The target was the putative Se/S carrier protein-like domain-containing protein from Clostridia.

Target sequence: MENYYCIVTFHTTNHALNFEKAMKEKDIDVKLMPVPRQVSSSCGTAAQFPCSMKREIVNICGEKHIEIDEIHKIYQKESNSLLSKLFKASK

Starting minibinder sequence: MKELSEELKRKVEKIVRRLIENDEDLRGVTIKSMYLDDDTVYVTMRDEDPYWYAILELDKKEVEKVD

Folding the sequences together gives this model.
């Protein structure tokens, strides 16, 4: 399938740690990582999460009052099958 | 960072339309910006609910091949 990943950014490192703790309590697999360079953030730490769980994660953060900044879904350039699958982009 | 030609913009818009048709996560997104950096086209898209962004990284040469 397409190569993409989802991240959430935070205003501070403490917010990222609170996020990770809450997701672990909910048994949701997330991984703290450096913010990708194409994303602008005041905190250099982001969390990668399963894209299929975006809405659930947003709901959990709202319920638990966990501060998050922005959510990004990033479709990587080297996903050559994406364009071929969508239409006749290559020859 | 460069602005895309009108032809290249049209091709990017076509790619995004097809992507939205094939990805339920993108159902509500709209294009917010496009720019060219080196050989990579960056497309930023935003969704209303929840408020989030999708970023599409495309090889300029592959975009140019779109009819």
């Amino acid at each position: 399938m397409e190569n993409y990943y989802c991240i959430v950014t935070f205003h501070t490192t403490n917010h990222a740690l609170n996020f990770e703790k809450a997701m672990k309590e909910k048994d949701i697999d997330v991984k703290l990582m450096p913010v990708p360079r194409q994303v602008s953030s005041s905190c250099g730490t982001a969390a990668q999460f399963p894209c299929s769980m975006k809405r659930e994660i947003v709901n959990i953060c709202g319920e638990k009052h966990i501060e998050i900044d922005e959510i990004h879904k990033i479709y990587q350039k080297e996903s050559n099958s994406l364009l071929s699958k969508l239409f006749k982009a290559s020859k | 960072m460069k602005e895309l030609s009108e032809e290249l913009k049209r091709k990017v818009e076509k790619i995004v339309r097809r992507l939205i048709e094939n990805d339920e996560d993108l159902r509500g997104v709209t294009i917010k910006s496009m720019y060219l950096d080196d050989d990579t086209v960056y497309v930023t898209m935003r969704d209303e609910d929840p408020y989030w962004y999708a970023i599409l990284e495309l090889d300029k040469k592959e975009v140019e091949k779109v009819d």

Every structure and outcome here came from a computed picture of the interface, not from a measurement at the bench.

The first mutant put phenylalanine in place of the binder's Arg18, glutamate in place of Leu19 and valine in place of Trp52, and was predicted to bind far more loosely than the starting design. On the binder's first helix, Arg18 had rested against target Leu86 and Phe87, and Leu19 against target Leu86. Trp52, on the third strand, had covered target Lys54, Ile71 and Lys73. The mutant could not be placed reliably on the target. A charge beside greasy residues or the missing ring may have been responsible, but the changes came together. The starting design remained the parent sequence.

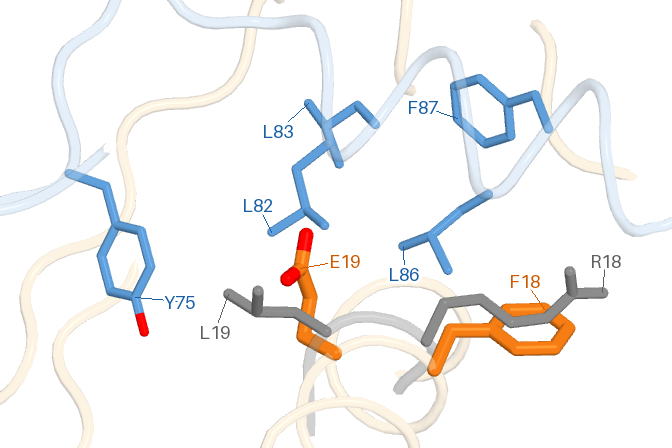
Glutamate in place of Leu19 and phenylalanine in place of Arg18 near target Tyr75, Leu86 and Phe87, with old side chains gray, new ones orange and target residues blue. Only one of the repeated predictions is pictured each time, with dashes for its possible hydrogen bonds; only those that persist from model to model count as bonds in the text.

The mutant with asparagine in place of Tyr53 was predicted to grip the target more tightly. This third-strand tyrosine had lain against target Glu70 and His72 while its backbone paired with target Ile71 and Lys73. Asparagine kept the pairing and added hydrogen bonds to Glu70 and the backbone of Ile71, and binder Arg46 gained a salt bridge to Glu70. A small polar side chain apparently suited this polar spot better than a ring. The mutant became the parent sequence.

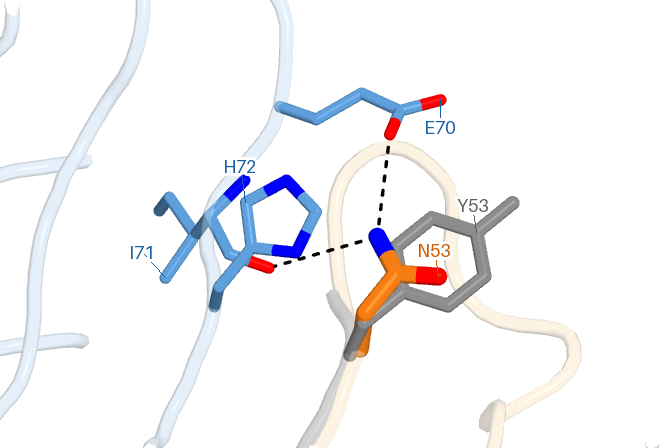
Asparagine in place of Tyr53, beside target Glu70, Ile71 and His72.

For phenylalanine in place of Asn22, isoleucine in place of Asp23 and tryptophan in place of Asp25, the short version of the prediction was far worse. Asn22 had touched target Leu86, both loop aspartates had formed salt bridges with target Lys73, and Asp23 had hydrogen-bonded to target Tyr75. No dependable complex emerged, plausibly because hydrophobic side chains offered the lysine no opposite charge.

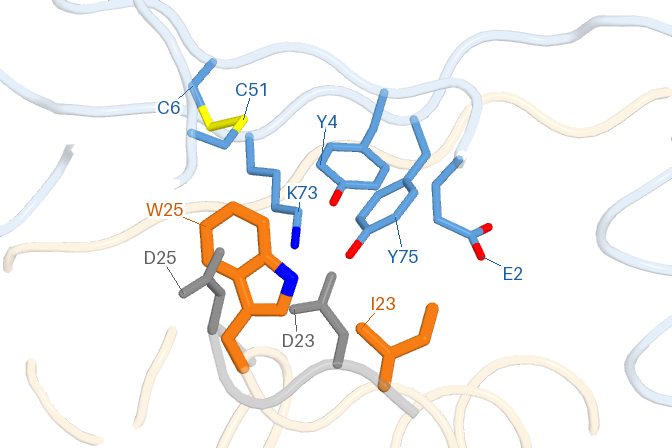
Tryptophan in place of Asp25 and isoleucine in place of Asp23, near target Lys73 and Tyr75.

With glutamate in place of both Asp23 and Asp25, and phenylalanine in place of Ile55, the next mutant was modelled as an inferior binder. The longer acids still reached target Lys73, and the phenylalanine sat against target Gln38 and Ile74 as isoleucine had. Farther along the third strand, however, binder Glu57 lost its contact with target Gln76 and its backbone bond to target Lys77. The added bulk may have nudged the strand out of position.

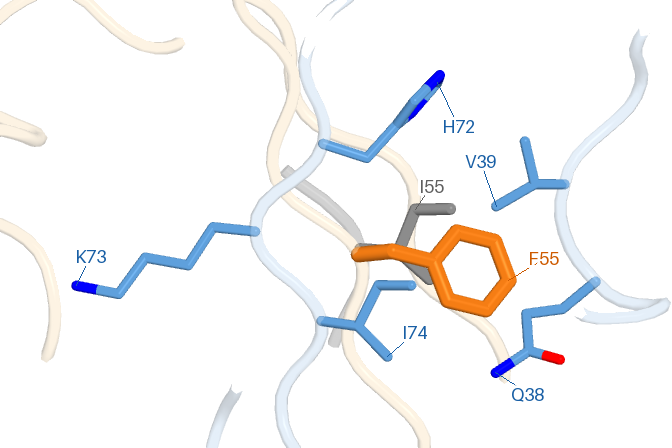
Phenylalanine in place of Ile55, among target Gln38, Val39 and Ile74.

Swapped into the parent sequence, phenylalanine in place of Arg18, glycine in place of Tyr51 and glutamine in place of Glu57 left predicted binding about the same. Phe18 lay on target Lys85 and Leu86, and Gly51 gave up a loop backbone bond to target Ile71. Gln57 still met target Tyr75 and Lys77, but without glutamate's backbone pairing or its hydrogen bond to target Gln38. The first helix also lost contact with target Phe87. The contacts did not explain why these losses cost so little, and the changes were not kept.

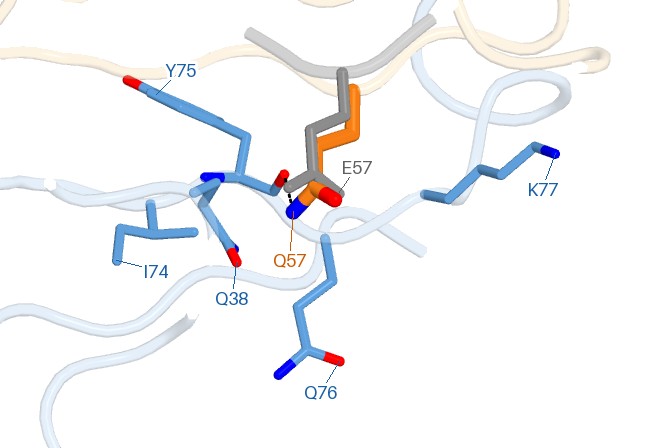
Glutamine in place of Glu57, near target Gln38, Tyr75 and Lys77.

A mutant with isoleucine in place of Thr40, tyrosine in place of Glu57 and phenylalanine in place of Leu58 was computed to bind much more loosely. On the second strand, Ile40 could not reproduce threonine's hydrogen bond to target Lys77. Tyr57 touched target Gln38 and the stretch from Tyr75 to Lys77, but lost the backbone pairing, while Phe58 pressed on target Leu83, which leucine had only grazed. Any of these changes could have caused the drop.

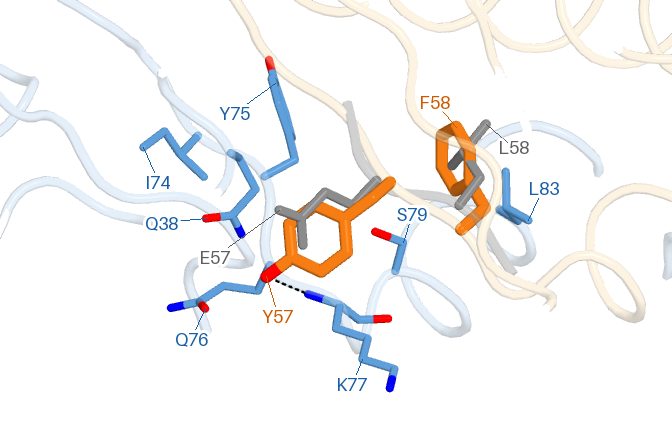
Tyrosine in place of Glu57 and phenylalanine in place of Leu58, with target Gln38, Lys77 and Leu83.

The form with arginine in place of Tyr51 was expected to grip about as tightly as the parent sequence. It kept the backbone bond to target Ile71 and added hydrogen bonds to the backbone of target Ile68 and Asp69. Bonds from a flexible loop side chain may be worth little when water competes for them. The change was set aside.

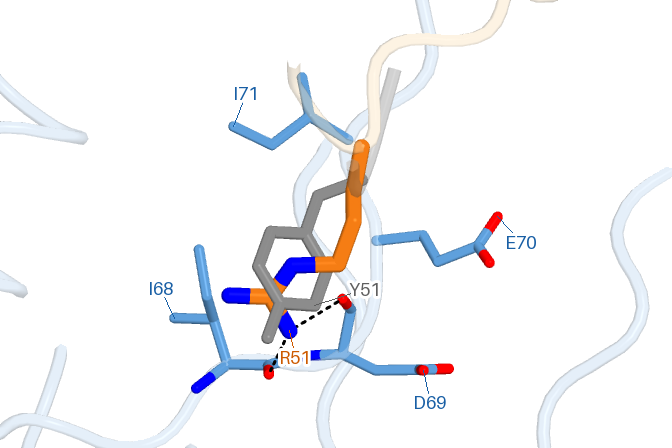
Arginine in place of Tyr51, alongside target Ile68, Asp69, Glu70 and Ile71.

In a word, the prediction for valine in place of Ile15 was neutral. Both side chains reached from the first helix to target Leu83 and Phe87, and binder Glu57 picked up a hydrogen bond to the backbone of target Lys77. A slightly smaller hydrophobic residue seemed sufficient, though the parent sequence kept isoleucine.

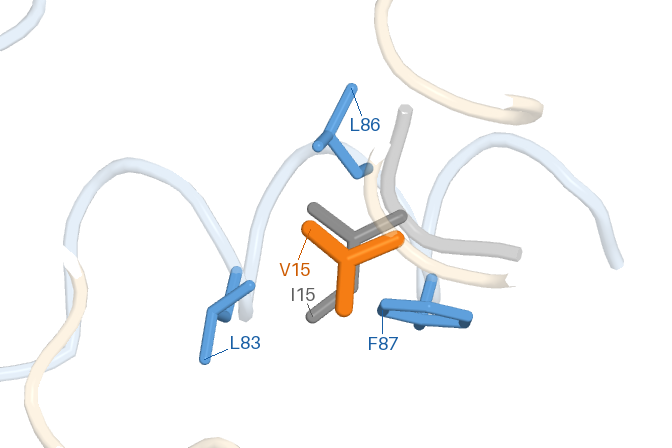
Valine in place of Ile15, facing target Leu83, Leu86 and Phe87.

With glutamate in place of Asp59, the mutant was predicted to be an equivalent binder. Either acid leaned on target Lys77 from the third strand, so the extra length found no new partner. Aspartate stayed.

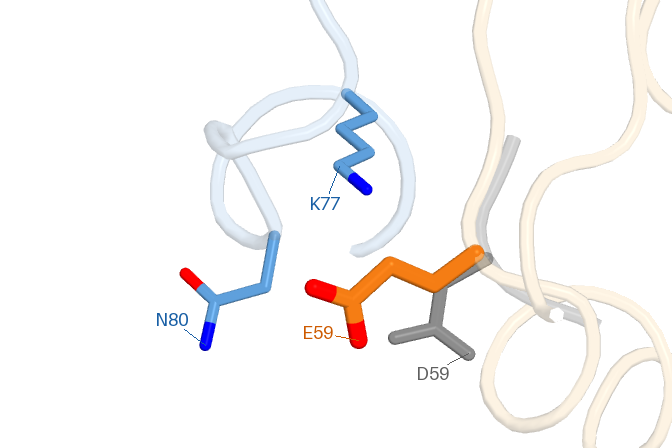
Glutamate in place of Asp59, near target Lys77 and Asn80.

Putting proline in place of Leu58 severely impaired predicted binding. Leucine had only brushed target Lys77 and Leu83, yet the mutant had no trustworthy docked arrangement. Proline lacks a backbone amide hydrogen and fits poorly in strands, so it probably distorted the strand that paired with the target.

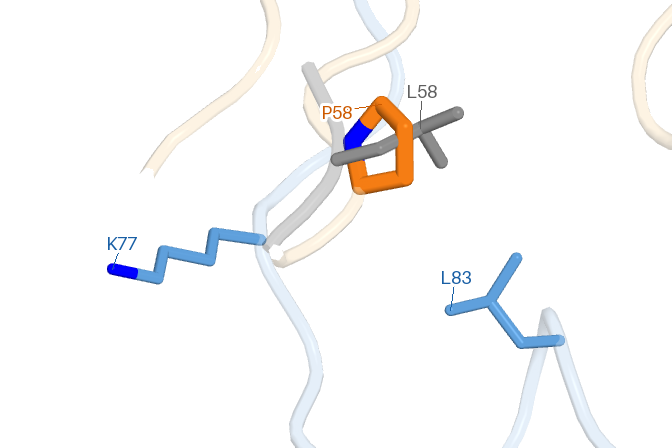
Proline in place of Leu58, with target Lys77 and Leu83.

With tyrosine in place of both Asp25 and Trp52, and aspartate in place of Glu57, the binder was modelled as binding more loosely. Tyr25 lost the salt bridge to target Lys73, and Tyr52 only skimmed target Lys54 and Ile71. Asp57 still touched target Lys77 but dropped its hydrogen bonds, and binder Asn53 lost a bond to the backbone of target Ile71. This mutant alone could not show which loss mattered.

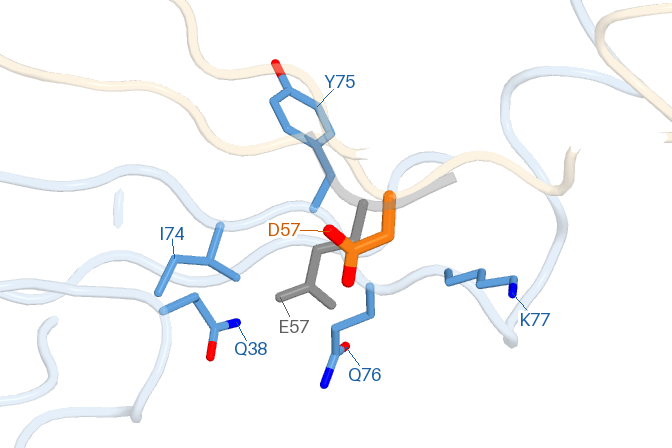
Aspartate in place of Glu57 in the triple mutant, near target Gln38, Tyr75 and Lys77.

The form carrying only aspartate in place of Glu57 was predicted to grip less tightly than the parent sequence. It retained the bond to target Gln38 but no longer paired with the backbone of target Tyr75 and Lys77, and binder Asn53 again lost a bond to target Ile71. The charge was unchanged, and the earlier glutamine mutant had held its own even without that pairing, so side-chain length seemed to matter more than charge.

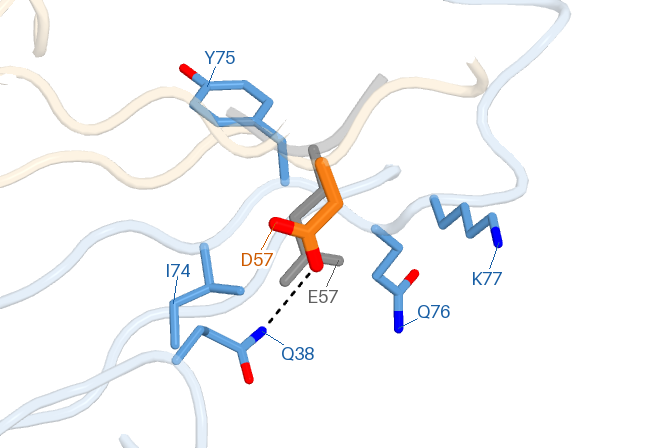
Aspartate in place of Glu57 on its own, near target Gln38, Tyr75, Gln76 and Lys77.

The one-word computed verdict on isoleucine in place of Leu56 was neutral. Both isomers sat against target Tyr75 from the third strand, suggesting that this hydrophobic contact tolerated either branching pattern. Leucine was retained.

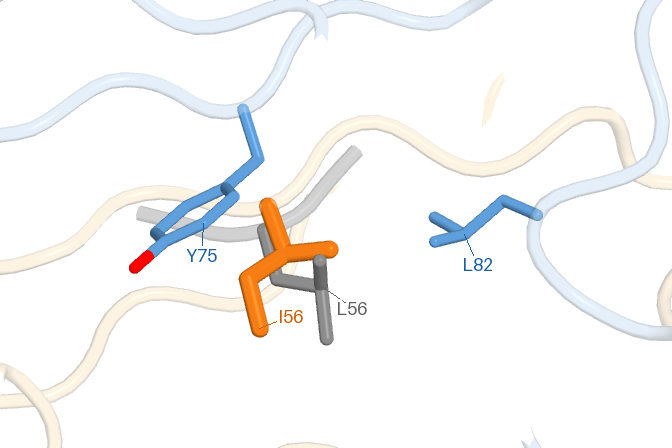
Isoleucine in place of Leu56, beside target Tyr75 and Leu82.

With aspartate in place of Glu62, the mutant came out as a comparable binder in the prediction. This second-helix residue traded a contact with target Asn80 for one with target Leu83. Neither acid made a salt bridge to the target, which may be why length mattered little, and the parent sequence stood.

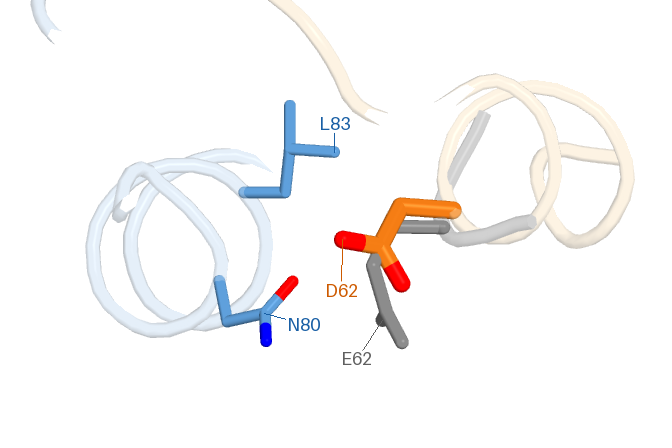
Aspartate in place of Glu62, near target Asn80 and Leu83.

Introducing tyrosine in place of Leu19 boosted predicted binding. Leucine had touched target Tyr75 and Leu86 from the first helix, and the larger ring kept those contacts while extending to target Leu82. It probably filled the hydrophobic space between the target's strand and helix more completely. Tyr19 joined Asn53 in the parent sequence.

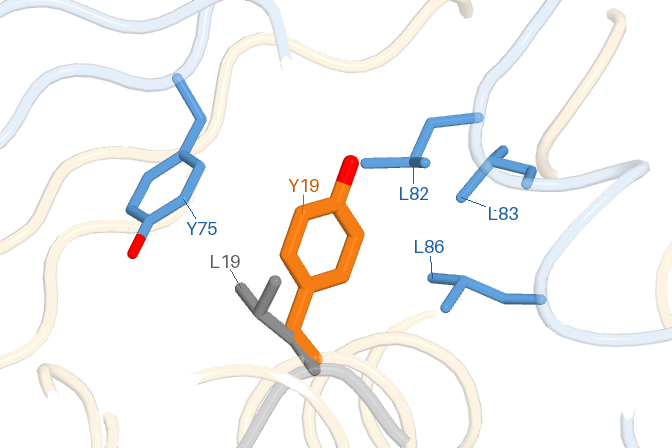
Tyrosine in place of Leu19, among target Tyr75, Leu82, Leu83 and Leu86.

As for tyrosine in place of Leu58, that mutant was expected to bind far more loosely. Leucine had made only glancing contact with target Lys77 and Leu83, but with tyrosine the binder's placement became uncertain. Taken with the proline and phenylalanine mutants, this suggested that Leu58 supported the binder's own shape in a space unsuited to a ring.

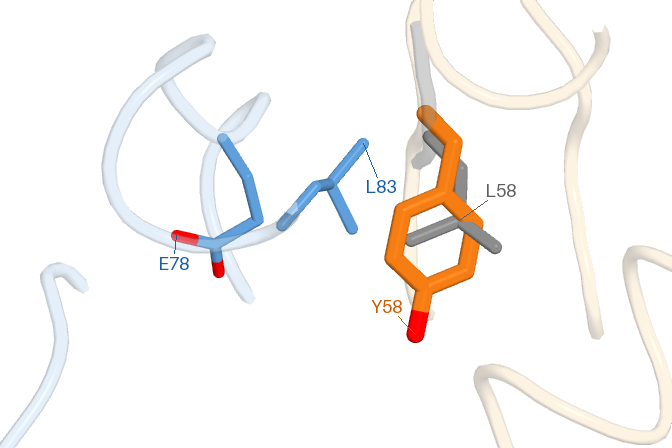
Tyrosine in place of Leu58, near target Glu78 and Leu83.

The mutant combining isoleucine in place of Arg18, proline in place of Tyr51 and phenylalanine in place of Trp52 was computed to grip more tightly. Ile18 touched target Leu86 but not Phe87, Pro51 eased away from target Glu70, and Phe52 preserved tryptophan's contacts with target Lys54, Ile71 and Lys73. Elsewhere, binder Asp37 gained a salt bridge to target Arg37, while binder Tyr19 lost touch with target Leu86. The new bridge or a stiffer loop may have helped, but no single change could be credited. All three entered the parent sequence.

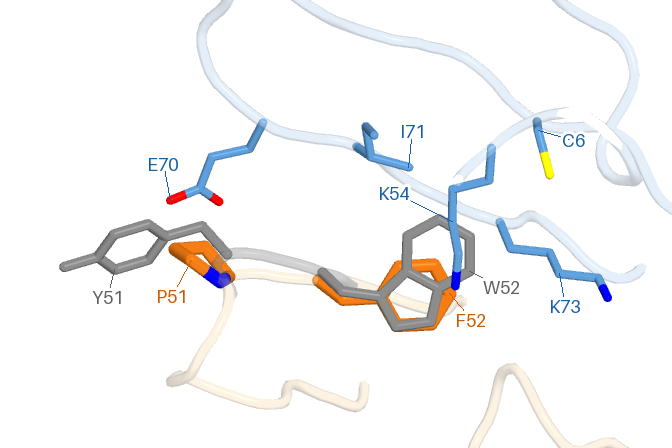
Phenylalanine in place of Trp52 and proline in place of Tyr51, with target Lys54, Glu70, Ile71 and Lys73.

Summed up in a word, the prediction for asparagine in place of Asp25 was worse. The loop aspartate had formed salt bridges with target Lys54 and Lys73, whereas asparagine hardly reached either, and the bridge from binder Asp37 to target Arg37 also disappeared. Because the side chains are nearly the same size, the lost charge was the likeliest cause. Aspartate stayed.

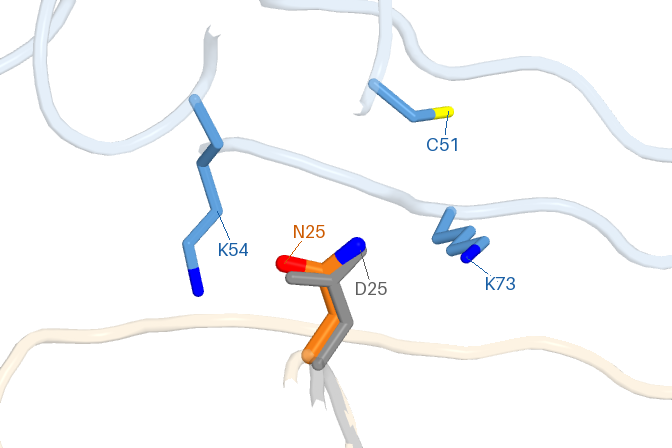
Asparagine in place of Asp25, near target Cys51, Lys54 and Lys73.

The best design overall carried Ile18, Tyr19, Pro51, Phe52 and Asn53. Its interface was modelled with confidence, and it was predicted to bind far better than the starting design.

Final sequence: MKELSEELKRKVEKIVRIYIENDEDLRGVTIKSMYLDDDTVYVTMRDEDPPFNAILELDKKEVEKVD

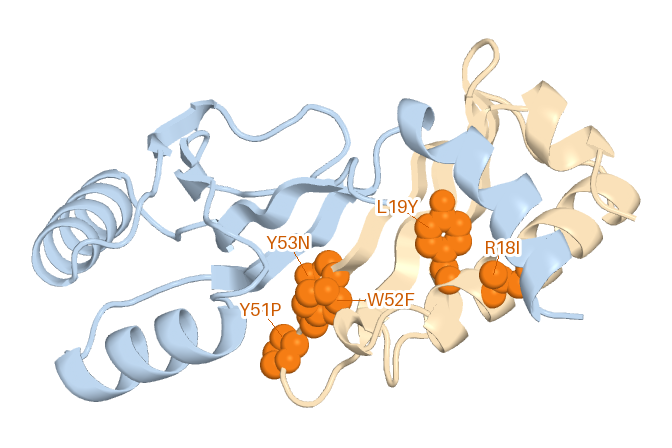
The whole final complex, with the target pale blue, the binder pale orange and the side chains that differ from the start as orange spheres.

Against this target, the predictions favored a binder strand that paired its backbone, at positions 53, 55 and 57, with target Ile71, Lys73, Tyr75 and Lys77. Along it they preferred a small polar asparagine at 53 facing target Glu70, and a side chain of glutamate's length at 57. The best designs also had phenylalanine or tryptophan at 52 and aliphatic residues at 55 and 56.

Around that strand, they favored acids at binder positions 23 and 25 by target Lys73, with the clearest evidence for Asp25, which also reached target Lys54. Tyrosine at 19 suited target Tyr75, and hydrophobic residues at 15 and 18 met target Leu83 and Leu86. Binder Asp37, Thr40 and Arg46 supplied polar partners for target Arg37, Lys77 and Glu70. Conservative changes at binder positions 15, 56, 59 and 62 made little difference. What the predictions argued against was removing the loop's negative charge, shortening Glu57, or putting proline or an aromatic residue in place of Leu58.